# Designing a minibinder against a Chromatiales sulfotransferase family protein

The target is a sulfotransferase family protein from Chromatiales.

Target sequence: MKSTELGILFIDITKTAGTAIKESFERRFPNYTFEGKHHSIRNFLSYGSPVLDDFGMPHEGTCSPVTTQELLNYHTFSVIRNPYDRMVSLWLWGRGNEYNENFNEFVASVAHGKYTDFNRVRYRSQVEWISDFEGNVRVKQLLAFENLAHDFNKFLSHIGIEPFPLLDRNSAYLNSNMERMPFESYYTSETTRQTVESIWADDFEMFNYKKFRSTRYNSIPEDA

Starting binder: MSQKAKFAIQRFLNSSDDERGGIPESVIAALWRALDDGDDPAVEALLDEAARHGMDRSQFDSL

The predicted pose of the binder on its target:
Amino acid sequence: MKSTELGILFIDITKTAGTAIKESFERRFPNYTFEGKHHSIRNFLSYGSPVLDDFGMPHEGTCSPVTTQELLNYHTFSVIRNPYDRMVSLWLWGRGNEYNENFNEFVASVAHGKYTDFNRVRYRSQVEWISDFEGNVRVKQLLAFENLAHDFNKFLSHIGIEPFPLLDRNSAYLNSNMERMPFESYYTSETTRQTVESIWADDFEMFNYKKFRSTRYNSIPEDA
Amino acid sequence: MSQKAKFAIQRFLNSSDDERGGIPESVIAALWRALDDGDDPAVEALLDEAARHGMDRSQFDSL
Repeated sequence: MKSTELGILFIDITKTAGTAIKESFERRFPNYTFEGKHHSIRNFLSYGSPVLDDFGMPHEGTCSPVTTQELLNYHTFSVIRNPYDRMVSLWLWGRGNEYNENFNEFVASVAHGKYTDFNRVRYRSQVEWISDFEGNVRVKQLLAFENLAHDFNKFLSHIGIEPFPLLDRNSAYLNSNMERMPFESYYTSETTRQTVESIWADDFEMFNYKKFRSTRYNSIPEDA
Repeated sequence: MSQKAKFAIQRFLNSSDDERGGIPESVIAALWRALDDGDDPAVEALLDEAARHGMDRSQFDSL
């Protein structure tokens, strides 16, 4: 989401509560223009056309292009989430609800590239979402999903916008037909845990998220 | 200064007032400006100033 009027450029990474951010800005500034949806840094750079995946295929609507030099003039930000938690959220959100796969099967499918069309962009690491074509990070500020209301207020104050409430989309997003457990409880398989740590290794390293201890931690089996 | 260290500093600056301890607001504001400007020498000097107020700087030095 980009607004030239506010000088903001928001990278709405999938399953990081970006809808709450976008709708809060749109409600507060109803007469301002907001361009883009799930546009990555690479999608904003040089394409000038619809949101493109890593293969140059259209994904979502169009936005005005931004050069690398023009990015420096924006308050560039994104929301990041614990990578273990984000994977669970992707599975719970999944098209047709579940892809007819349990969580362990879903993670294996993501790792093997089963979801290869324009939906493949959705499963990219958060570091990839915020990096240019040279692999350089191009966002100035990160908000933590785990403390989002606090970080959002700090961000607004930092950029000189009078604070306004973040919409509580987490309550509205919770599917009333779907019981959500603590994200740790879904990791009953060591292979599944190691797969997430491998495919999204950059997120653990760049954002300093703690990995599960490999010994003596209790995971609740999926069938328990 | 690595990008990882810059994000770790930001997460610290966004922490609660209890976690930031007795660091003056003027030092916190200057840290944000130095981060936004990409002024790495200023960030380093301001981390040293924050450490004089009880911040553990070593949390960033390994990043």

Nothing here is measured: all structures and effects on binding are computed predictions.

## The first helix and the loop after it

Round 1 tries K4R+F7A. Binder Lys4 forms a salt bridge with target Glu205, hydrogen-bonds to its backbone and touches Met206 and Asn208. Binder Phe7 rests against target Val137, Leu142, Met206 and Phe207. Were the binder to take on both swaps, the predicted result would be a large loss of binding. No reliable pose emerges, and the start remains the baseline. Since arginine keeps the charge, removing the ring from a hydrophobic patch is the likelier cause.

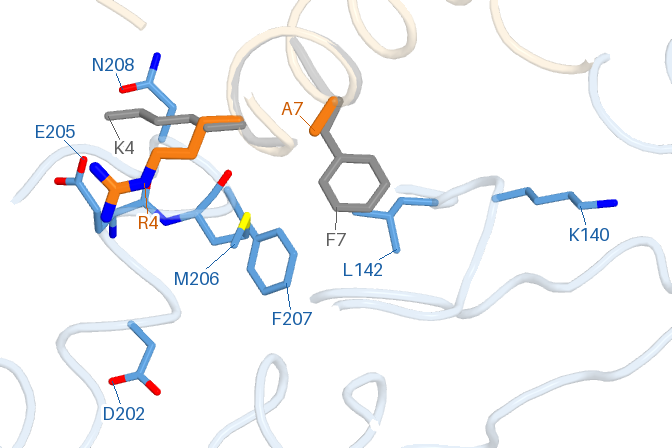
K4R+F7A laid onto the baseline pose, with old side chains gray, new ones orange, and target residues, including Leu142, Glu205 and Phe207, blue. Here and below, any dashes link polar atoms that lie close in one sampled model; the text follows the consensus of the predictions, so the two can differ.

Round 2, F7Y+R20K, alters the same ring and binder Arg20, which lies in the loop near the like-charged target Lys154. Versus the baseline, this variant is predicted to bind about equally well, and it is not kept. Tyr7 meets target Ile80, Leu142 and Phe207, while binder Lys4 loses its backbone hydrogen bond. The patch seems to tolerate a similar ring, and Lys20 leaves the charge mismatch unresolved.

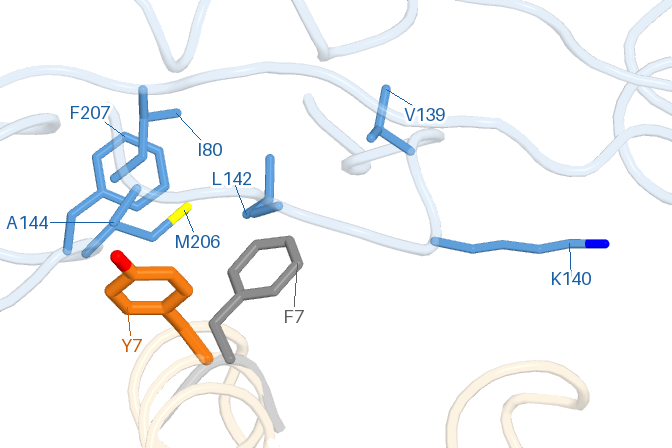
F7Y among target Ile80, Leu142, Met206 and Phe207.

Round 3 is K4R+N14Y. Binder Lys4 pairs with target Glu205, while Asn14, at the helix's end, offers only a backbone hydrogen bond to target His150. Owing to these swaps, the modelled complex strengthens, and the variant becomes the baseline. Tyr14 keeps that bond, adds one to target Gln141 and lies against Asp151, Lys154 and Phe155. Arg4 trades its salt bridge for a hydrogen bond to target Asn208. Binder Gln10 and Ser15 gain bonds to target Gln141 and Lys154, respectively. The surface covered by tyrosine plausibly helps, though neither swap is tested alone.

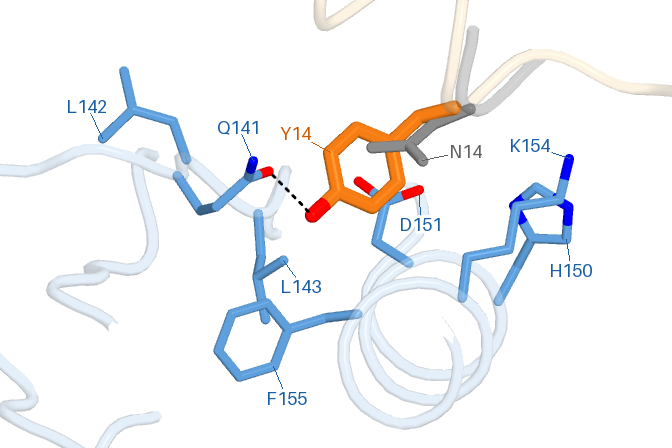
N14Y beside target Gln141, Asp151, Lys154 and Phe155.

Round 4, L13F+Y14F, changes binder Leu13, which only grazes target Lys154, and removes the hydroxyl from Tyr14, the partner of target Gln141. The expectation is that the pair weakens binding. Phe13 finds no lasting contact, Phe14 retains only target Lys154, and binder Arg11 shifts from target Leu142 and Asp151 to the Phe207 backbone. The hydroxyl may be what holds the ring in place.

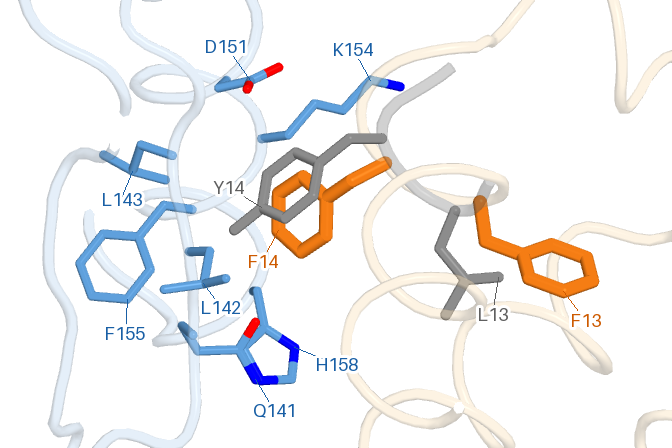
L13F+Y14F near target Gln141, Lys154 and Phe155.

Round 5 introduces Q10N+S15L. Binder Gln10 hydrogen-bonds to target Gln141 and the backbones of Lys140 and Leu142; in the loop, the backbone of Ser15 bonds to target Lys154. Were the binder to adopt both, predicted binding would improve, so this becomes the baseline. Asn10 keeps the Leu142 bond and still touches Gln141, and Leu15 preserves the loop's bond. Binder Phe7 now reaches target Ile130, and binder Trp32 gains hydrogen bonds to target Gln141 and His158, although Arg4 leaves target Asn208. The shorter amide may let both helices settle more snugly, but its share cannot be separated from leucine's.

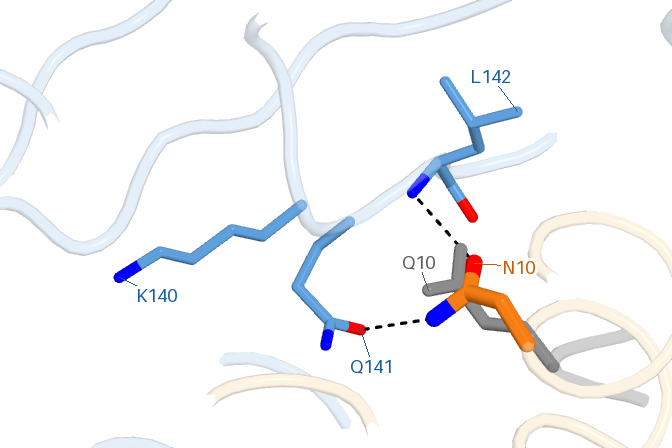
Q10N beside target Lys140, Gln141 and Leu142.

## Both helices along the target's strand

Round 6 tests Q3V+D36Q. Binder Gln3 touches target Val137 and Met206, and Asp36, on the second helix, hydrogen-bonds to target Gln141 and His158. Versus the baseline, the variant is predicted to be much the weaker binder. It cannot be placed with confidence, so no contacts reveal which swap is responsible.

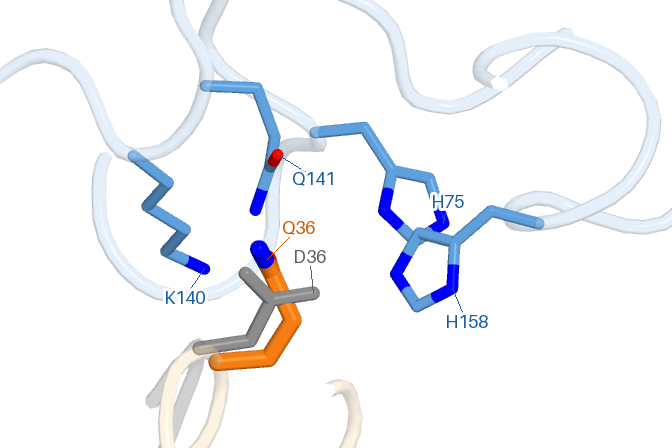
D36Q near target Lys140, Gln141 and His158.

Round 7, Y14N+S16D, replaces the binder ring lying on target Leu143, Asp151, Lys154 and Phe155, along with a loop serine that brushes His150 and Lys154. Owing to the pair, the computed complex weakens greatly. Asn14 bonds to the target Leu142 backbone and Asp16 to target His150, but most of the ring's packing disappears, as does the salt bridge of binder Arg11. New polar contacts apparently cannot repay those losses.

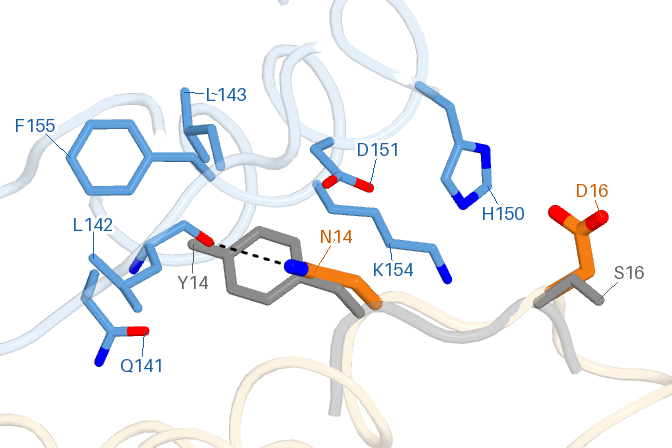
Y14N+S16D near target Leu142, His150, Asp151 and Lys154.

Round 8 makes R11M+R20Y. Binder Arg11 bonds to the target Leu142 backbone, touches Ala144 and forms a salt bridge with Asp151; binder Arg20 still neighbours target Lys154. The prediction is that these swaps weaken binding severely. No dependable pose results. Losing the salt bridge probably outweighs any relief from repulsion in the loop.

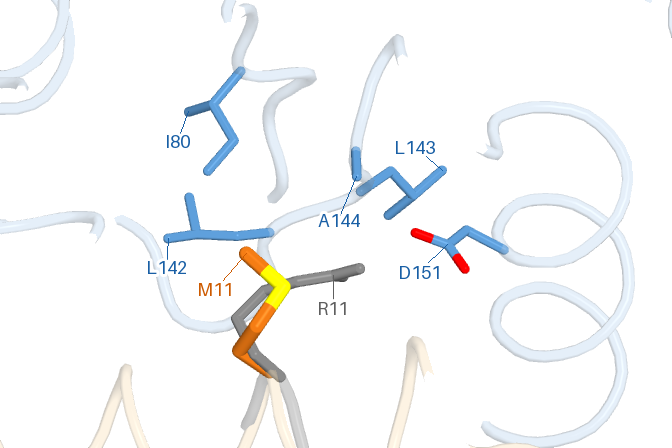
R11M laid onto the baseline pose, near target Leu142, Ala144 and Asp151.

Round 9 is L15Y+D36S. Binder Leu15 holds target Lys154 through its backbone, and Asp36 links target Gln141 and His158. Were both swaps adopted, a large loss of binding would be expected. The binder's placement becomes uncertain. Together with round 6, this suggests that neutral polar groups substitute poorly for the carboxylate, although the bulk of Tyr15 could also matter.

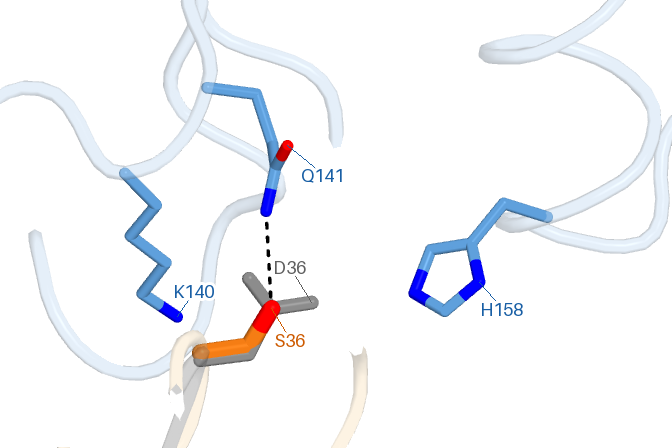
D36S near target Gln141 and His158.

Round 10, Y14S+W32Q, exchanges two binder aromatics that bond to target Gln141, with Tyr14 also touching target Phe155 and Trp32 target His158. Against the baseline, this variant is modelled as a far weaker binder. No convincing arrangement is found. Serine and glutamine can form hydrogen bonds but presumably lack the broad packing surfaces needed here.

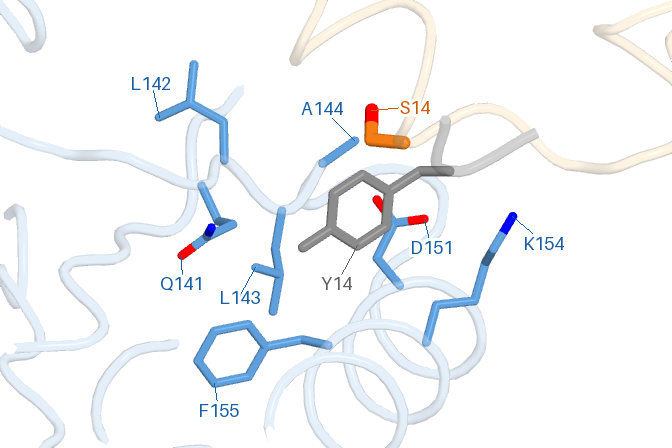
Y14S near target Gln141, Leu143, Asp151 and Phe155.

## The hydrophobic patch and its polar neighbours

Round 11 tries Q3V+F7W. Binder Gln3 and Phe7 share target Val137 and Met206, and the ring also reaches Ile130, Leu142 and Phe207. Owing to these swaps, the predicted complex weakens. Val3 adds target Val127 and Phe207, while Trp7 moves toward target Ile80 and Ala144 and bonds to the Phe207 backbone. Binder Trp32, however, loses its hydrogen bonds. The larger ring may shift the binder at the second helix's expense.

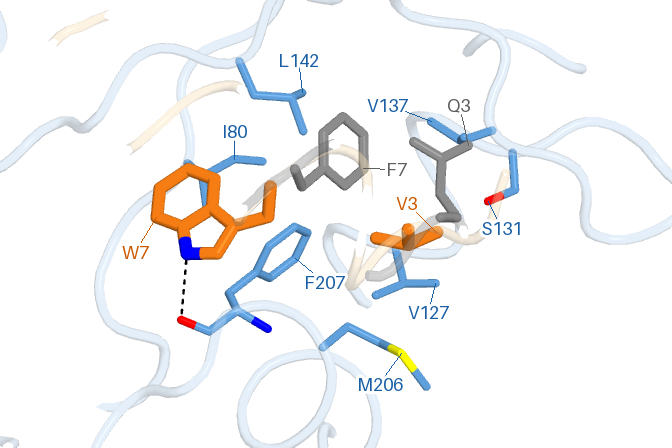
Q3V+F7W among target Ile80, Val127, Val137 and Phe207.

Round 12, N10T+R11Y, changes both binder residues that bond to the target Leu142 backbone. The expectation is that binding weakens sharply. No trustworthy pose remains. Tyrosine cannot form a salt bridge with target Asp151, and branched threonine suits helices poorly; either could contribute.

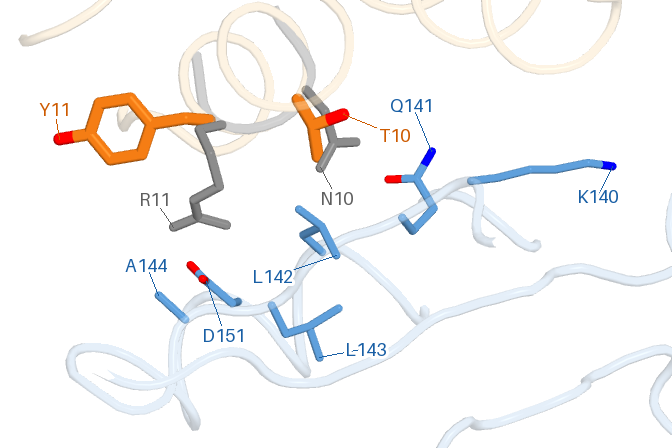
N10T+R11Y laid onto the baseline pose, near target Gln141, Leu142 and Asp151.

Round 13 applies Q3K+F7M to the binder residues covering target Val137 and Met206. Were the binder to carry both, computed binding would fall steeply. The pose changes: Lys3 forms a salt bridge with target Asp202, and Met7 lies against target Asp202, Glu205 and Met206. A flexible chain may anchor the patch less well than a ring, while the new charge may draw the helix elsewhere.

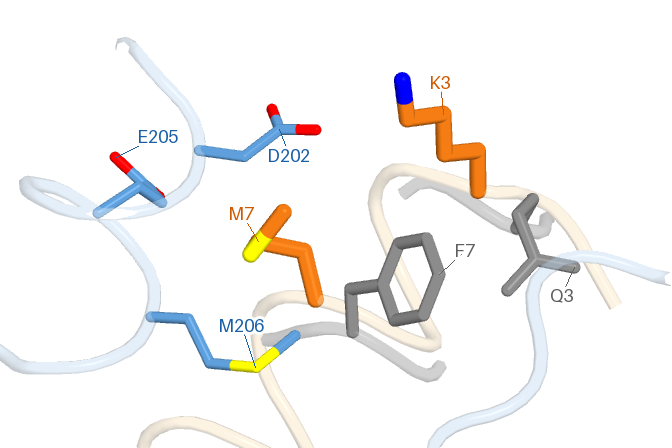
Q3K+F7M near target Asp202, Glu205 and Met206, with the old binder laid onto the new pose.

Round 14 is N10S+L15Q. Binder Asn10 contacts target Gln141 and the Leu142 backbone, and Leu15 bonds to target Lys154. Versus the baseline, the variant is predicted to be the weaker binder. Gln15 keeps the loop's bond, but Ser10 bonds to Gln141 instead of Leu142, and binder Trp32 loses its hydrogen bonds. Serine may be too short to reach the strand's backbone.

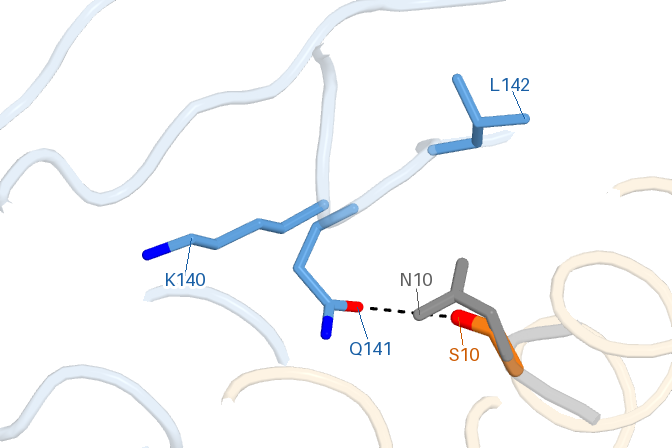
N10S beside target Lys140, Gln141 and Leu142.

Round 15, R11E+W32R, replaces binder Arg11, paired with target Asp151, and Trp32, nestled against target Gln141 and His158. Owing to these swaps, the modelled complex weakens greatly. Its pose is unresolved. Glutamate would likely repel Asp151, and losing the tryptophan ring may add to the cost.

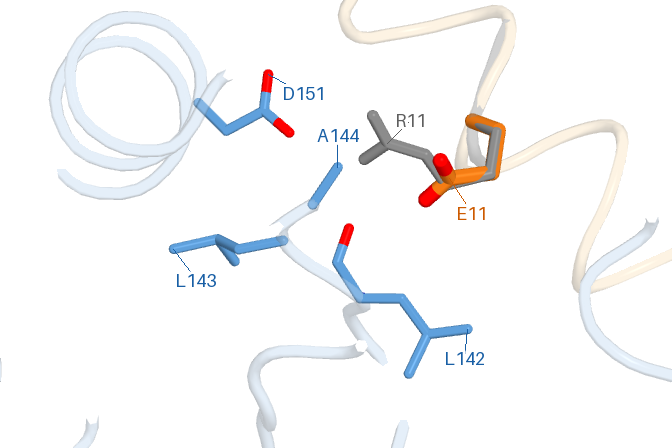
R11E laid onto the baseline pose, near target Leu142, Ala144 and Asp151.

## The whole interface

The best design is the round 5 baseline, carrying K4R+Q10N+N14Y+S15L, and it is predicted to bind far better than the start.

Final binder: MSQRAKFAINRFLYLSDDERGGIPESVIAALWRALDDGDDPAVEALLDEAARHGMDRSQFDSL

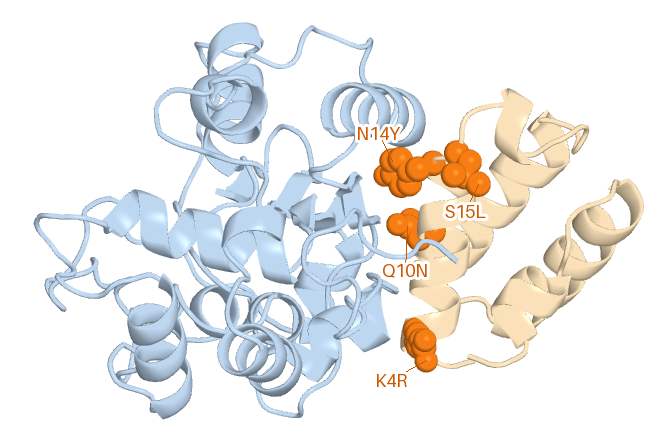
The final complex, with the target pale blue, the binder pale orange and side chains that differ from the start as orange spheres.

The predictions favor a first helix with a six-membered aromatic ring at position 7, over target Leu142 and Phe207, and tyrosine at 14, which both packs and bonds to target Gln141. Between them, they favor asparagine at 10 for the strand's backbone and arginine at 11 for target Asp151. On the second helix, Trp32 and Asp36 suit target Gln141 and His158. Binder Gln3, Arg4 and Leu15 belong to the best design, but their own contributions are less clear.

Because all swaps come in pairs, these preferences are inferences. The changes to avoid appear to be removing the rings at binder positions 7, 14 or 32, enlarging the ring at 7, dropping the hydroxyl at 14, and neutralizing position 11 or 36 or reversing the charge at 11.